# Antibody Fv design against a VOC domain-containing protein

Target, a VOC domain-containing protein from the Terrabacteria group: MDTFEQNPGIKSADHIALRVADYDQSVRFYTGTLGFELETEWTLGEAAPGLRFAYVRLGSFKIEIIGDGQLTPAPATVDIPDHLSRSGFIHLCLRVENLNDTLAELRRRGVEVFVEPFDVEPISQHLALIKDNSGNVIELAQAFAS

Starting Fv, numbered sequentially along each chain: VH: EVQLVESGGGLIQPGGSLRLSCAASGLTISKVGMSWVRQAPGKGLEWVSVIDVFGSTYYADSVKGRFTISRDNSKNTLYLQMNSLRAEDTAVYYCARKDAFSDSWGQGTLVTVSS VL: DIQMTQSPSSLSASVGDRVTITCQASQDINKLLNWYQQKPGKAPKLLIYDADELQTGVPSRFSGSGSGTDFTFTISSLQPEDIATYYCQQRKSKKRTFGQGTRLEIK

This is the structural model for those sequences.
């Protein structure tokens, strides 16, 4: 059975991309509501007609927001079994210090709570799911206290 | 703003059946784990059943095989089907959220099992 | 199944007293323990989750401690409105069992 002893030249994770219908609304959500920092914005002219691009960053975690232009929308996710039945990169996770306090603040900011807090004992996490302004699922995680 | 309202309690003879309902508002029942907890007159709280966010169901040994928890997401309502009722099932039945961080309980509905 | 044993079953104290209630689990539940208050004729109210975390809006005179199998609930200075029955509940297993309760009264 083959194992690989050496890194294939991958240095680090850089970003994940998020396709959204409304560029301005999504940049405002990630920066204004979630506290990411806008790093840079760009367009590609006729190579990507109508599309607008941004990097938004929280610490070392970076999201590429790709908005406007022609979009093929995905069906809305209705519950956690539906979410777990979809293939692909289905959510991102953000670490929080206190899940209860963070959810209370996000509710005041108008954020949809998609799945209320629940425990996942095998990984010692309290989890909840929220939706961004475009219906994308974001997981919030708080480790069990020790 | 979250409200849980139980209904369907009443007087029933041993061996009878009853279905409790818990109507939710301010809370989407498919997005949260839900439970039933009962309290016999003058006694402590006893956990009865839970349905989690995955739809899995669990029961106390005292009710397993006789009680069934379910929910109807389109009506935003939790149910407890109680069959083969016994005198020891006499209690106030509460519906409540399952998870530990949020605290939402109904006012309870009384089930009396008496001949 | 995880049994929860609560002590004492009843307790009388004076306003201003420090009150301590204990709860023992039949096996290790980490810090997955809740404390509830129930006033007569009312539904229970969550005071403390994860053994020592105070729920929003709960007065700071309430506190909890412990991990593993031994847990303590404390009221630092008893107030008249604290007359209630108090319950612990474990969250480690799907079968979320309660302690038998502690009835607290004012002398």

All structures and binding effects described here are predicted by computer rather than measured in a laboratory.

## Step 1: VH V53Y, F54Y and D99S

What happens with two tyrosines in CDR-H2 and a serine in CDR-H3?

Prediction: Binding is much weaker, and the starting design remains the reference. There, VH V53 rests on target I80, V115 and F118, VH F54 on target I80, L84 and F118, and VH D99 on target P117. The variant cannot be placed reliably. Tyrosine's bulk and hydroxyl may suit this hydrophobic patch poorly, but no single swap can be blamed.

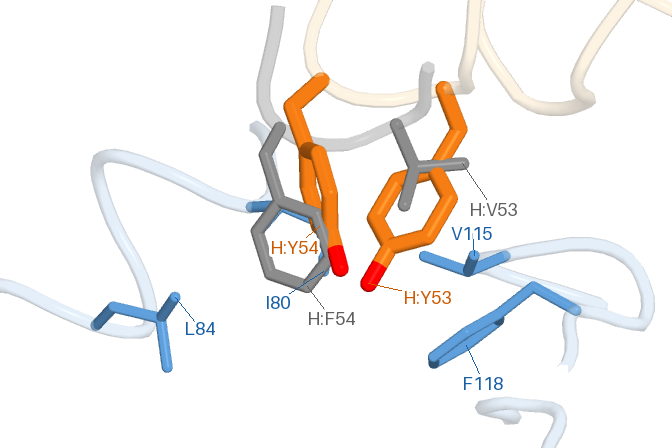
VH V53Y and F54Y beside target I80, L84, V115 and F118, with old side chains gray, new ones orange and target residues blue. In every panel, a dashed line is a polar contact in that particular model; the discussion ignores those that don't recur across predictions.

## Step 2: VL K92T

How does threonine compare with lysine in CDR-L3?

Prediction: Binding is improved, and this design becomes the reference. VL K92 packs against target E121 and forms a salt bridge with it, whereas threonine only grazes it. The contacts do not explain the gain, although an exposed salt bridge can be worth little once a flexible lysine is immobilized and partly stripped of water.

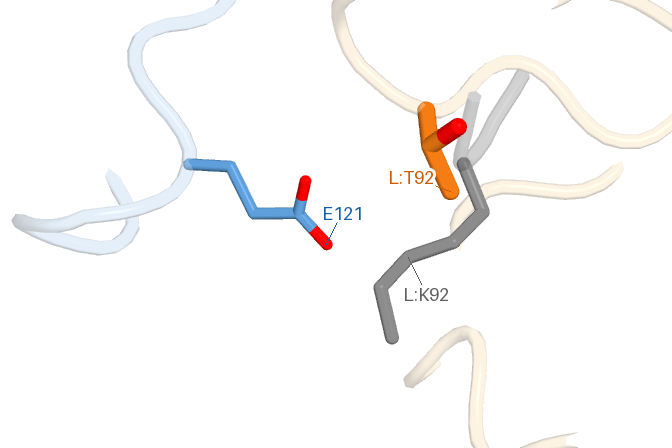
VL K92T beside target E121.

## Step 3: VL T92Q

What does a longer neutral side chain do here?

Prediction: Glutamine gives weaker binding, so threonine stays. Both only brush target E121. Elsewhere, VL R96 gains a salt bridge with E121, while VH D99 approaches the like-charged target D119. That repulsion may contribute, or position 92 may simply favor a compact residue over flexible lysine or glutamine.

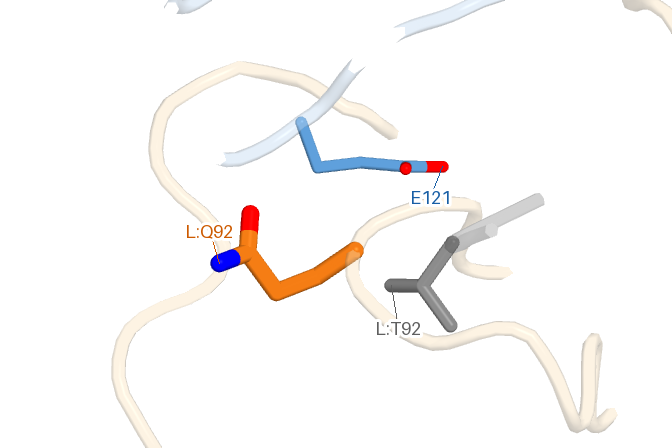
VL T92Q beside target E121.

## Step 4: VH V32Y, V53I and R97E

What follows from enlarging two valines and reversing a CDR-H3 charge?

Prediction: Binding is greatly reduced, and the swaps are dropped. In the reference, VH V32 lies against target E116, VH R97 forms a salt bridge with it, and VH V53 sits on the hydrophobic patch. No dependable binding geometry emerges for the variant. Repulsion from E116 and crowding are both plausible causes.

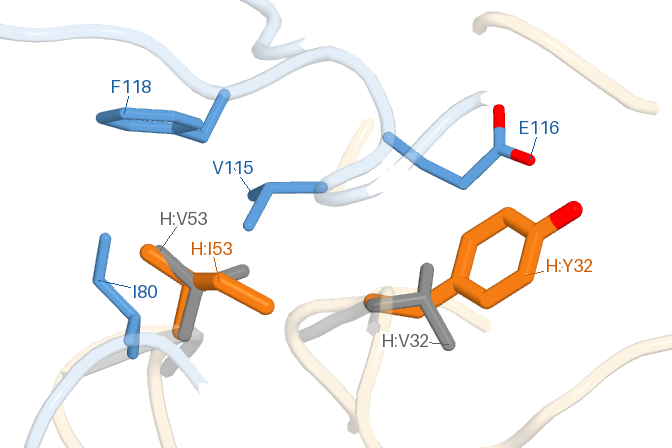
VH V53I and V32Y with target I80, V115, E116 and F118.

## Step 5: VH K31R and VL K31F

How do arginine in CDR-H1 and phenylalanine in CDR-L1 fare together?

Prediction: The pair weakens binding and is set aside. VH R31 keeps lysine's salt bridge with target E112, packing on F114 and backbone hydrogen bond with E116, while another hydrogen bond shifts from the backbone of target V113 to that of F114. VL F31 still touches target A145 and adds S146. These modest changes offer no clear explanation.

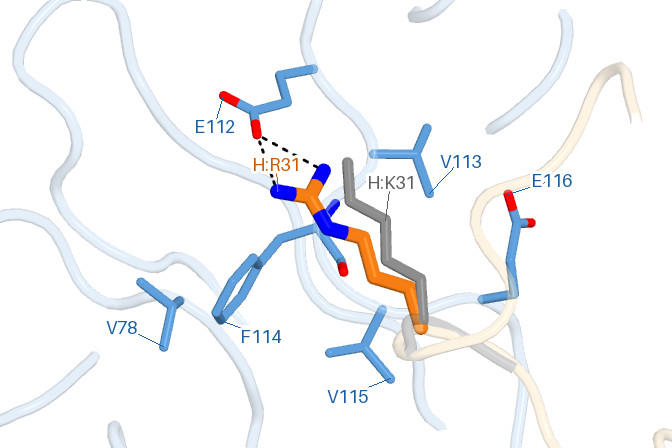
VH K31R near target V78 and E112 through E116.

## Step 6: VL Y49L

What is the effect of replacing a framework tyrosine with leucine?

Prediction: Binding is reduced, so the reference stands. VL Y49 skims target N100, while leucine makes no lasting contact. VH R97 loses its salt bridge with target E116, and VH D99 leaves target P117 and nears the acidic D119, though VL R96 gains a salt bridge with target E121. The tyrosine may help position CDR-H3.

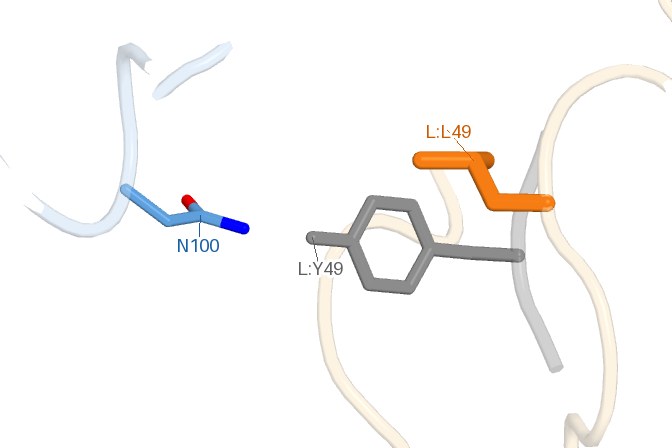
VL Y49L beside target N100.

## Step 7: VH G55A and VL R91D

What comes of adding a methyl group in CDR-H2 and reversing a CDR-L3 charge?

Prediction: Binding is stronger, and both swaps enter the reference. VH A55 lightly touches target P81, where glycine had no steady contact. VL D91 trades arginine's salt bridge with target D119 for a like-charge approach, and VH K31 loses its hydrogen bond to the target V113 backbone. The contacts leave the gain largely unexplained. Alanine might steady its loop, but neither swap is tested alone.

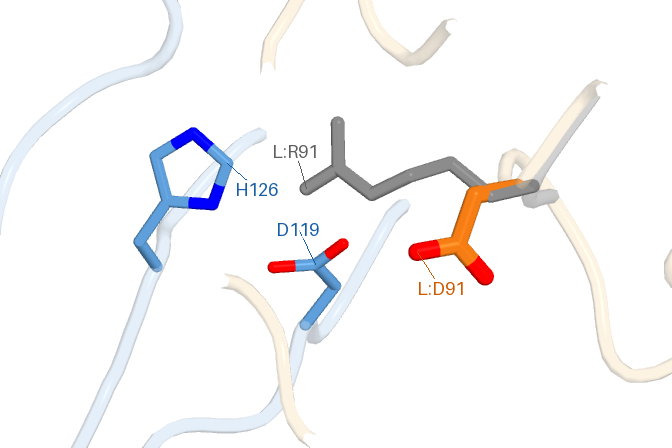
VL R91D near target D119 and H126.

## Step 8: VH F101V and VL K31Q

How does the Fv respond to valine in CDR-H3 and glutamine in CDR-L1?

Prediction: Much weaker binding results, and neither swap is kept. VH F101 spans target L99, N100, P117 and H126. Valine retains N100 and P117 and makes a backbone hydrogen bond to N100, but misses L99 and H126. VH A100 also loses its backbone hydrogen bond with target P117. VL Q31 stays on target A145 and adds a hydrogen bond to the S146 backbone. Losing the broad aromatic ring is the likelier cause.

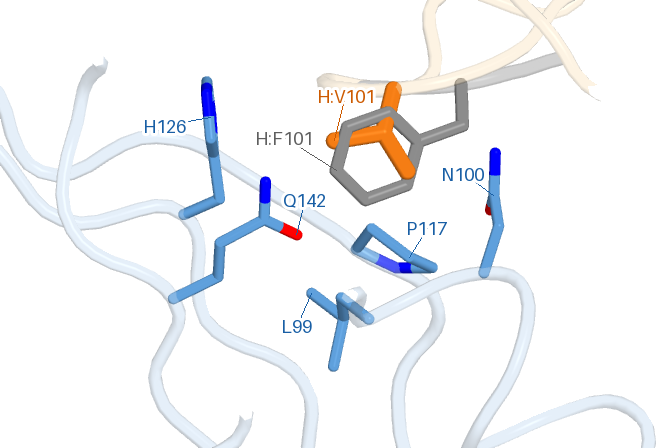
VH F101V among target L99, N100, P117, H126 and Q142.

## Step 9: VH S30T, K31R and D52N

What do three conservative swaps in CDR-H1 and CDR-H2 do?

Prediction: Together they improve binding and make the new reference. VH T30 grazes target D79 as serine does, VH R31 preserves lysine's contacts with target E112, F114 and E116, and neither residue at VH 52 holds a contact.

The differences appear in VL: N30 now packs against target F144, L32 and T92 settle against target E121, and D91 loses its like-charge approach to target D119, though S93 gives up a backbone hydrogen bond to E121. The Fv may be seated better overall. Since K31R also appears in step 5, arginine itself has no clear claim to the gain.

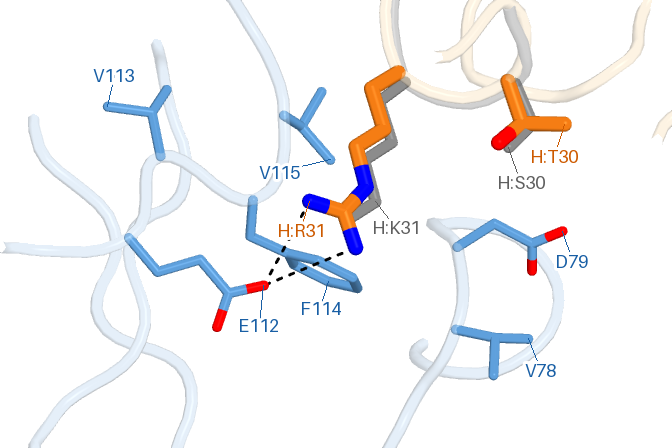
VH K31R and S30T near target V78, D79 and E112 through V115.

## Step 10: VH R31K, V53T and A100L

What if lysine returns to CDR-H1, with threonine in CDR-H2 and leucine in CDR-H3?

Prediction: Binding is sharply reduced, leaving the reference in place. The variant has no trustworthy placement. Earlier references accommodate VH K31, so suspicion falls on the other swaps. Threonine brings a hydroxyl to the hydrophobic patch, and leucine may crowd the spot where VH A100 fits against target P117 and F118 and makes a backbone hydrogen bond with P117.

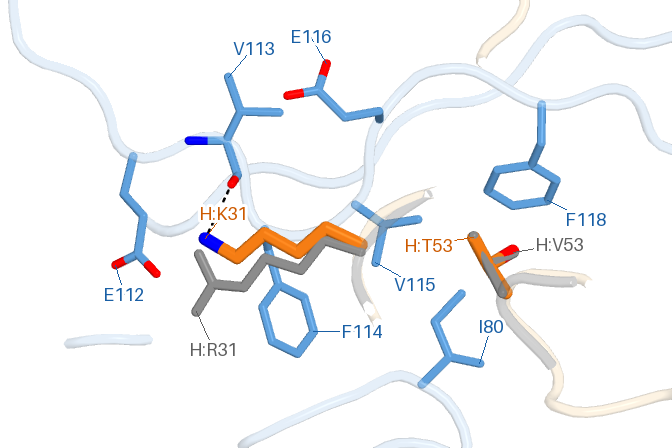
VH R31K and V53T with target I80, E112 through E116, and F118.

## Step 11: VH R31M and D99V

How do hydrophobic residues fare in place of charges in CDR-H1 and CDR-H3?

Prediction: Binding is far weaker, and both swaps are discarded. Methionine cannot reproduce the salt bridge from VH R31 to target E112. VH D99 packs against target E116 and P117, despite sharing E116's charge, so removing it might seem helpful. Yet the variant finds no convincing position on the target. The aspartate may help shape its loop.

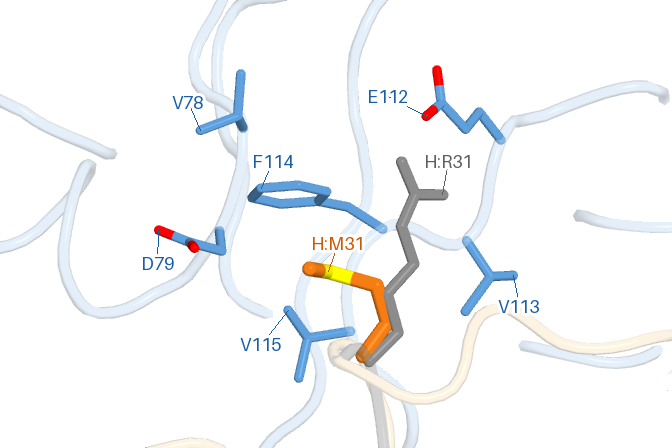
VH R31M near target V78, D79 and E112 through V115.

## Step 12: VH V53D and A100G

What happens with aspartate in CDR-H2 and glycine in CDR-H3?

Prediction: A large reduction in binding leaves the reference as it is. How the variant would sit is uncertain. Aspartate would put a charge against target I80, V115 and F118, where shedding water is costly. Glycine removes the methyl group from the P117 and F118 contact and may loosen CDR-H3. Either could be responsible.

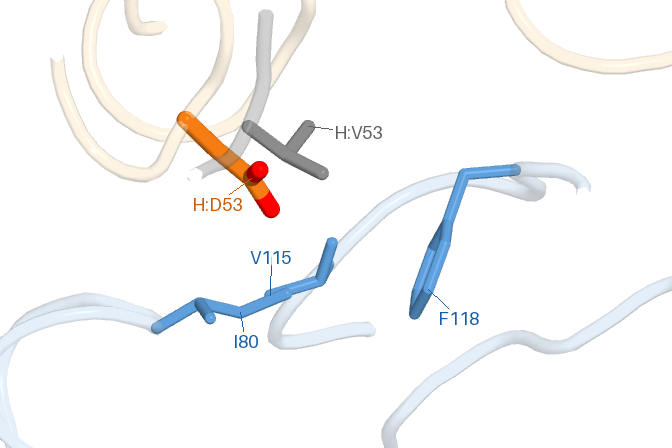
VH V53D, overlaid on the reference's pose, with target I80, V115 and F118.

## Step 13: VH A100F, VL D50E and VL D91N

What results from an aromatic ring in CDR-H3 plus swaps at aspartates in CDR-L2 and CDR-L3?

Prediction: Binding is much reduced, and none is retained. VH F100 packs on target P117, D119 and H126, but lacks alanine's F118 contact and backbone hydrogen bond with P117. VL E50 keeps the hydrogen bond to target H126, packs against it, reaches the A145 backbone and avoids aspartate's like-charge approach to D119. VL N91, like D91, just brushes target D119. VL N30 leaves target F144, while VL S93 regains its bond to target E121. The bulky ring may displace CDR-H3, outweighing the added contacts.

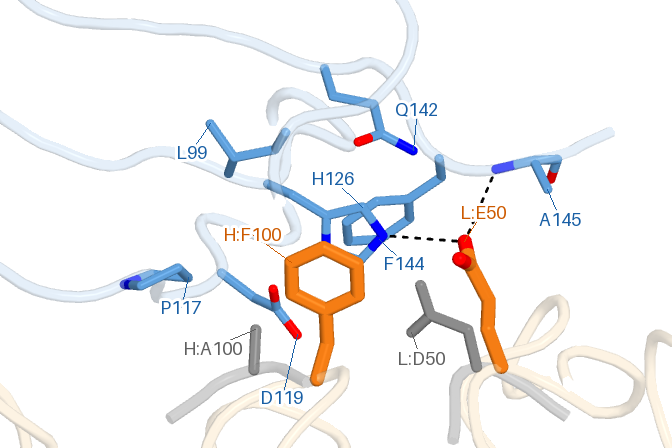
VH A100F and VL D50E among target L99, P117, D119, H126, Q142, F144 and A145.

## Step 14: VH R31M

What does methionine in CDR-H1 do by itself?

Prediction: Binding is weaker, so arginine stays. VH M31 keeps the packing on target F114 and the backbone hydrogen bond with E116, and adds V115, but the E112 salt bridge is gone. That charge pairing appears useful. The milder loss here also suggests that D99V contributes to the outcome of step 11.

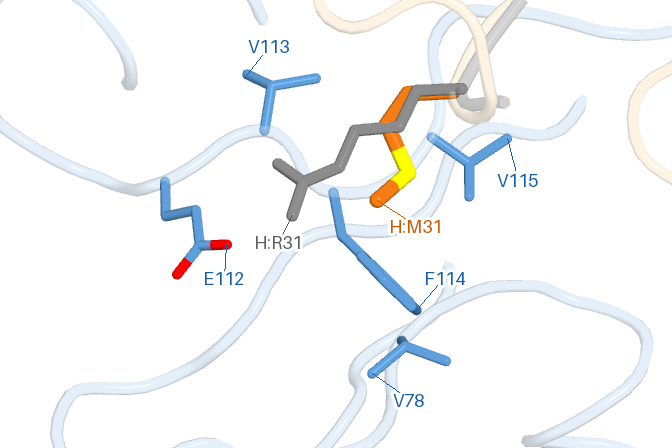
VH R31M near target V78 and E112 through V115.

## Step 15: VH R97L and VL L32T

How do leucine in CDR-H3 and threonine in CDR-L1 perform?

Prediction: The combination greatly reduces binding and is not adopted. VH R97 by now only grazes target E116, and leucine makes no stable contact. VL T32 keeps target F144 but loses E121. Elsewhere, VH F54 leaves target F118, and VH D99 moves from target E116 and P117 to F118. VH R31 bonds to the target V78 backbone but nears the positive K131. This suggests a shifted interface, which either swap could cause.

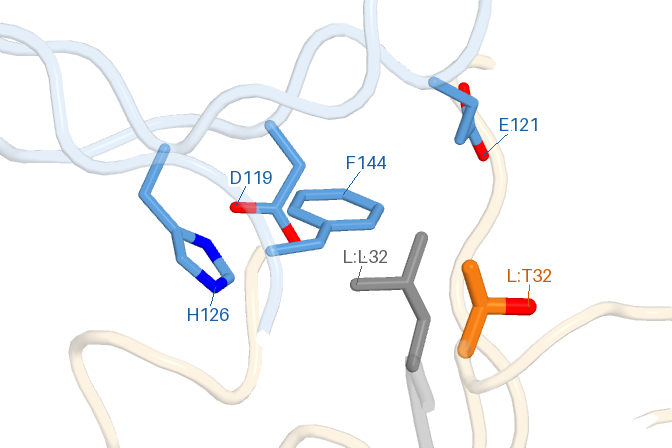
VL L32T near target D119, E121, H126 and F144.

## Step 16: VH R31I

How does a branched hydrophobic residue compare with arginine in CDR-H1?

Prediction: Binding is reduced, and the reference holds. Like methionine, VH I31 packs on target F114 and V115 and keeps the backbone hydrogen bond with E116, but cannot pair with E112. VL T92 also loses its packing on target E121, while VL S93 gains a backbone hydrogen bond there. Extra hydrophobic contact again seems a poor substitute for the charge.

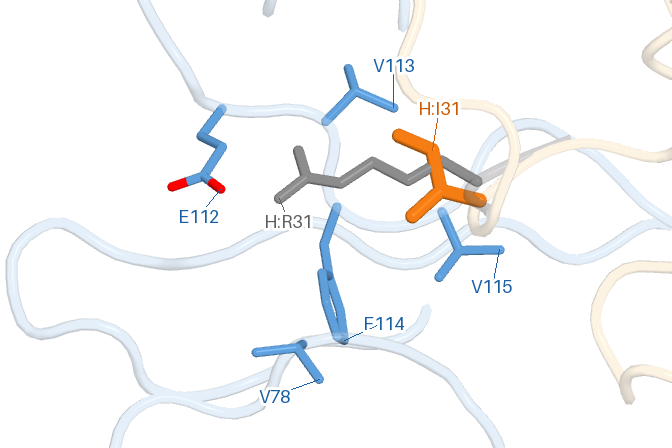
VH R31I near target V78 and E112 through V115.

## The final design

The best design comes from step 9 and carries VH S30T, K31R, D52N and G55A with VL R91D and K92T. Its predicted binding is much stronger than the starting design's, and its interface is modelled with moderate confidence.

Final sequence: VH: EVQLVESGGGLIQPGGSLRLSCAASGLTITRVGMSWVRQAPGKGLEWVSVINVFASTYYADSVKGRFTISRDNSKNTLYLQMNSLRAEDTAVYYCARKDAFSDSWGQGTLVTVSS VL: DIQMTQSPSSLSASVGDRVTITCQASQDINKLLNWYQQKPGKAPKLLIYDADELQTGVPSRFSGSGSGTDFTFTISSLQPEDIATYYCQQDTSKKRTFGQGTRLEIK

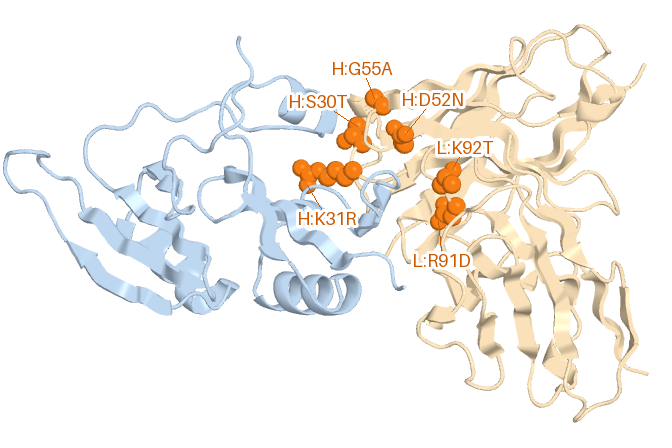
The final complex, with the target pale blue, the Fv pale orange and side chains that differ from the start as orange spheres.

## What this target wants from a binder

The predictions favor hydrophobic VH V53 and F54 against target I80, L84, V115 and F118. In CDR-H3, they favor a small VH A100, whose backbone bonds to target P117, beside an aromatic VH F101 that reaches target L99 and H126. Variants changing these positions all have much weaker predicted binding, although each includes other swaps.

Single swaps support a long, positive side chain at VH 31 to pair with target E112, compact threonine at VL 92 beside target E121, and tyrosine at VL 49. With less certainty, the predictions favor keeping VH V32, R97 and D99 near target E116, VL L32 against target F144, and VL D50 bonded to target H126.

They disfavor added bulk or polarity at VH 53, resizing VH 100, shrinking VH 101 and making VH 31 hydrophobic. Nor does every target acid need a positive partner: predicted binding improves in steps that give up the VL salt bridges to target D119 and E121.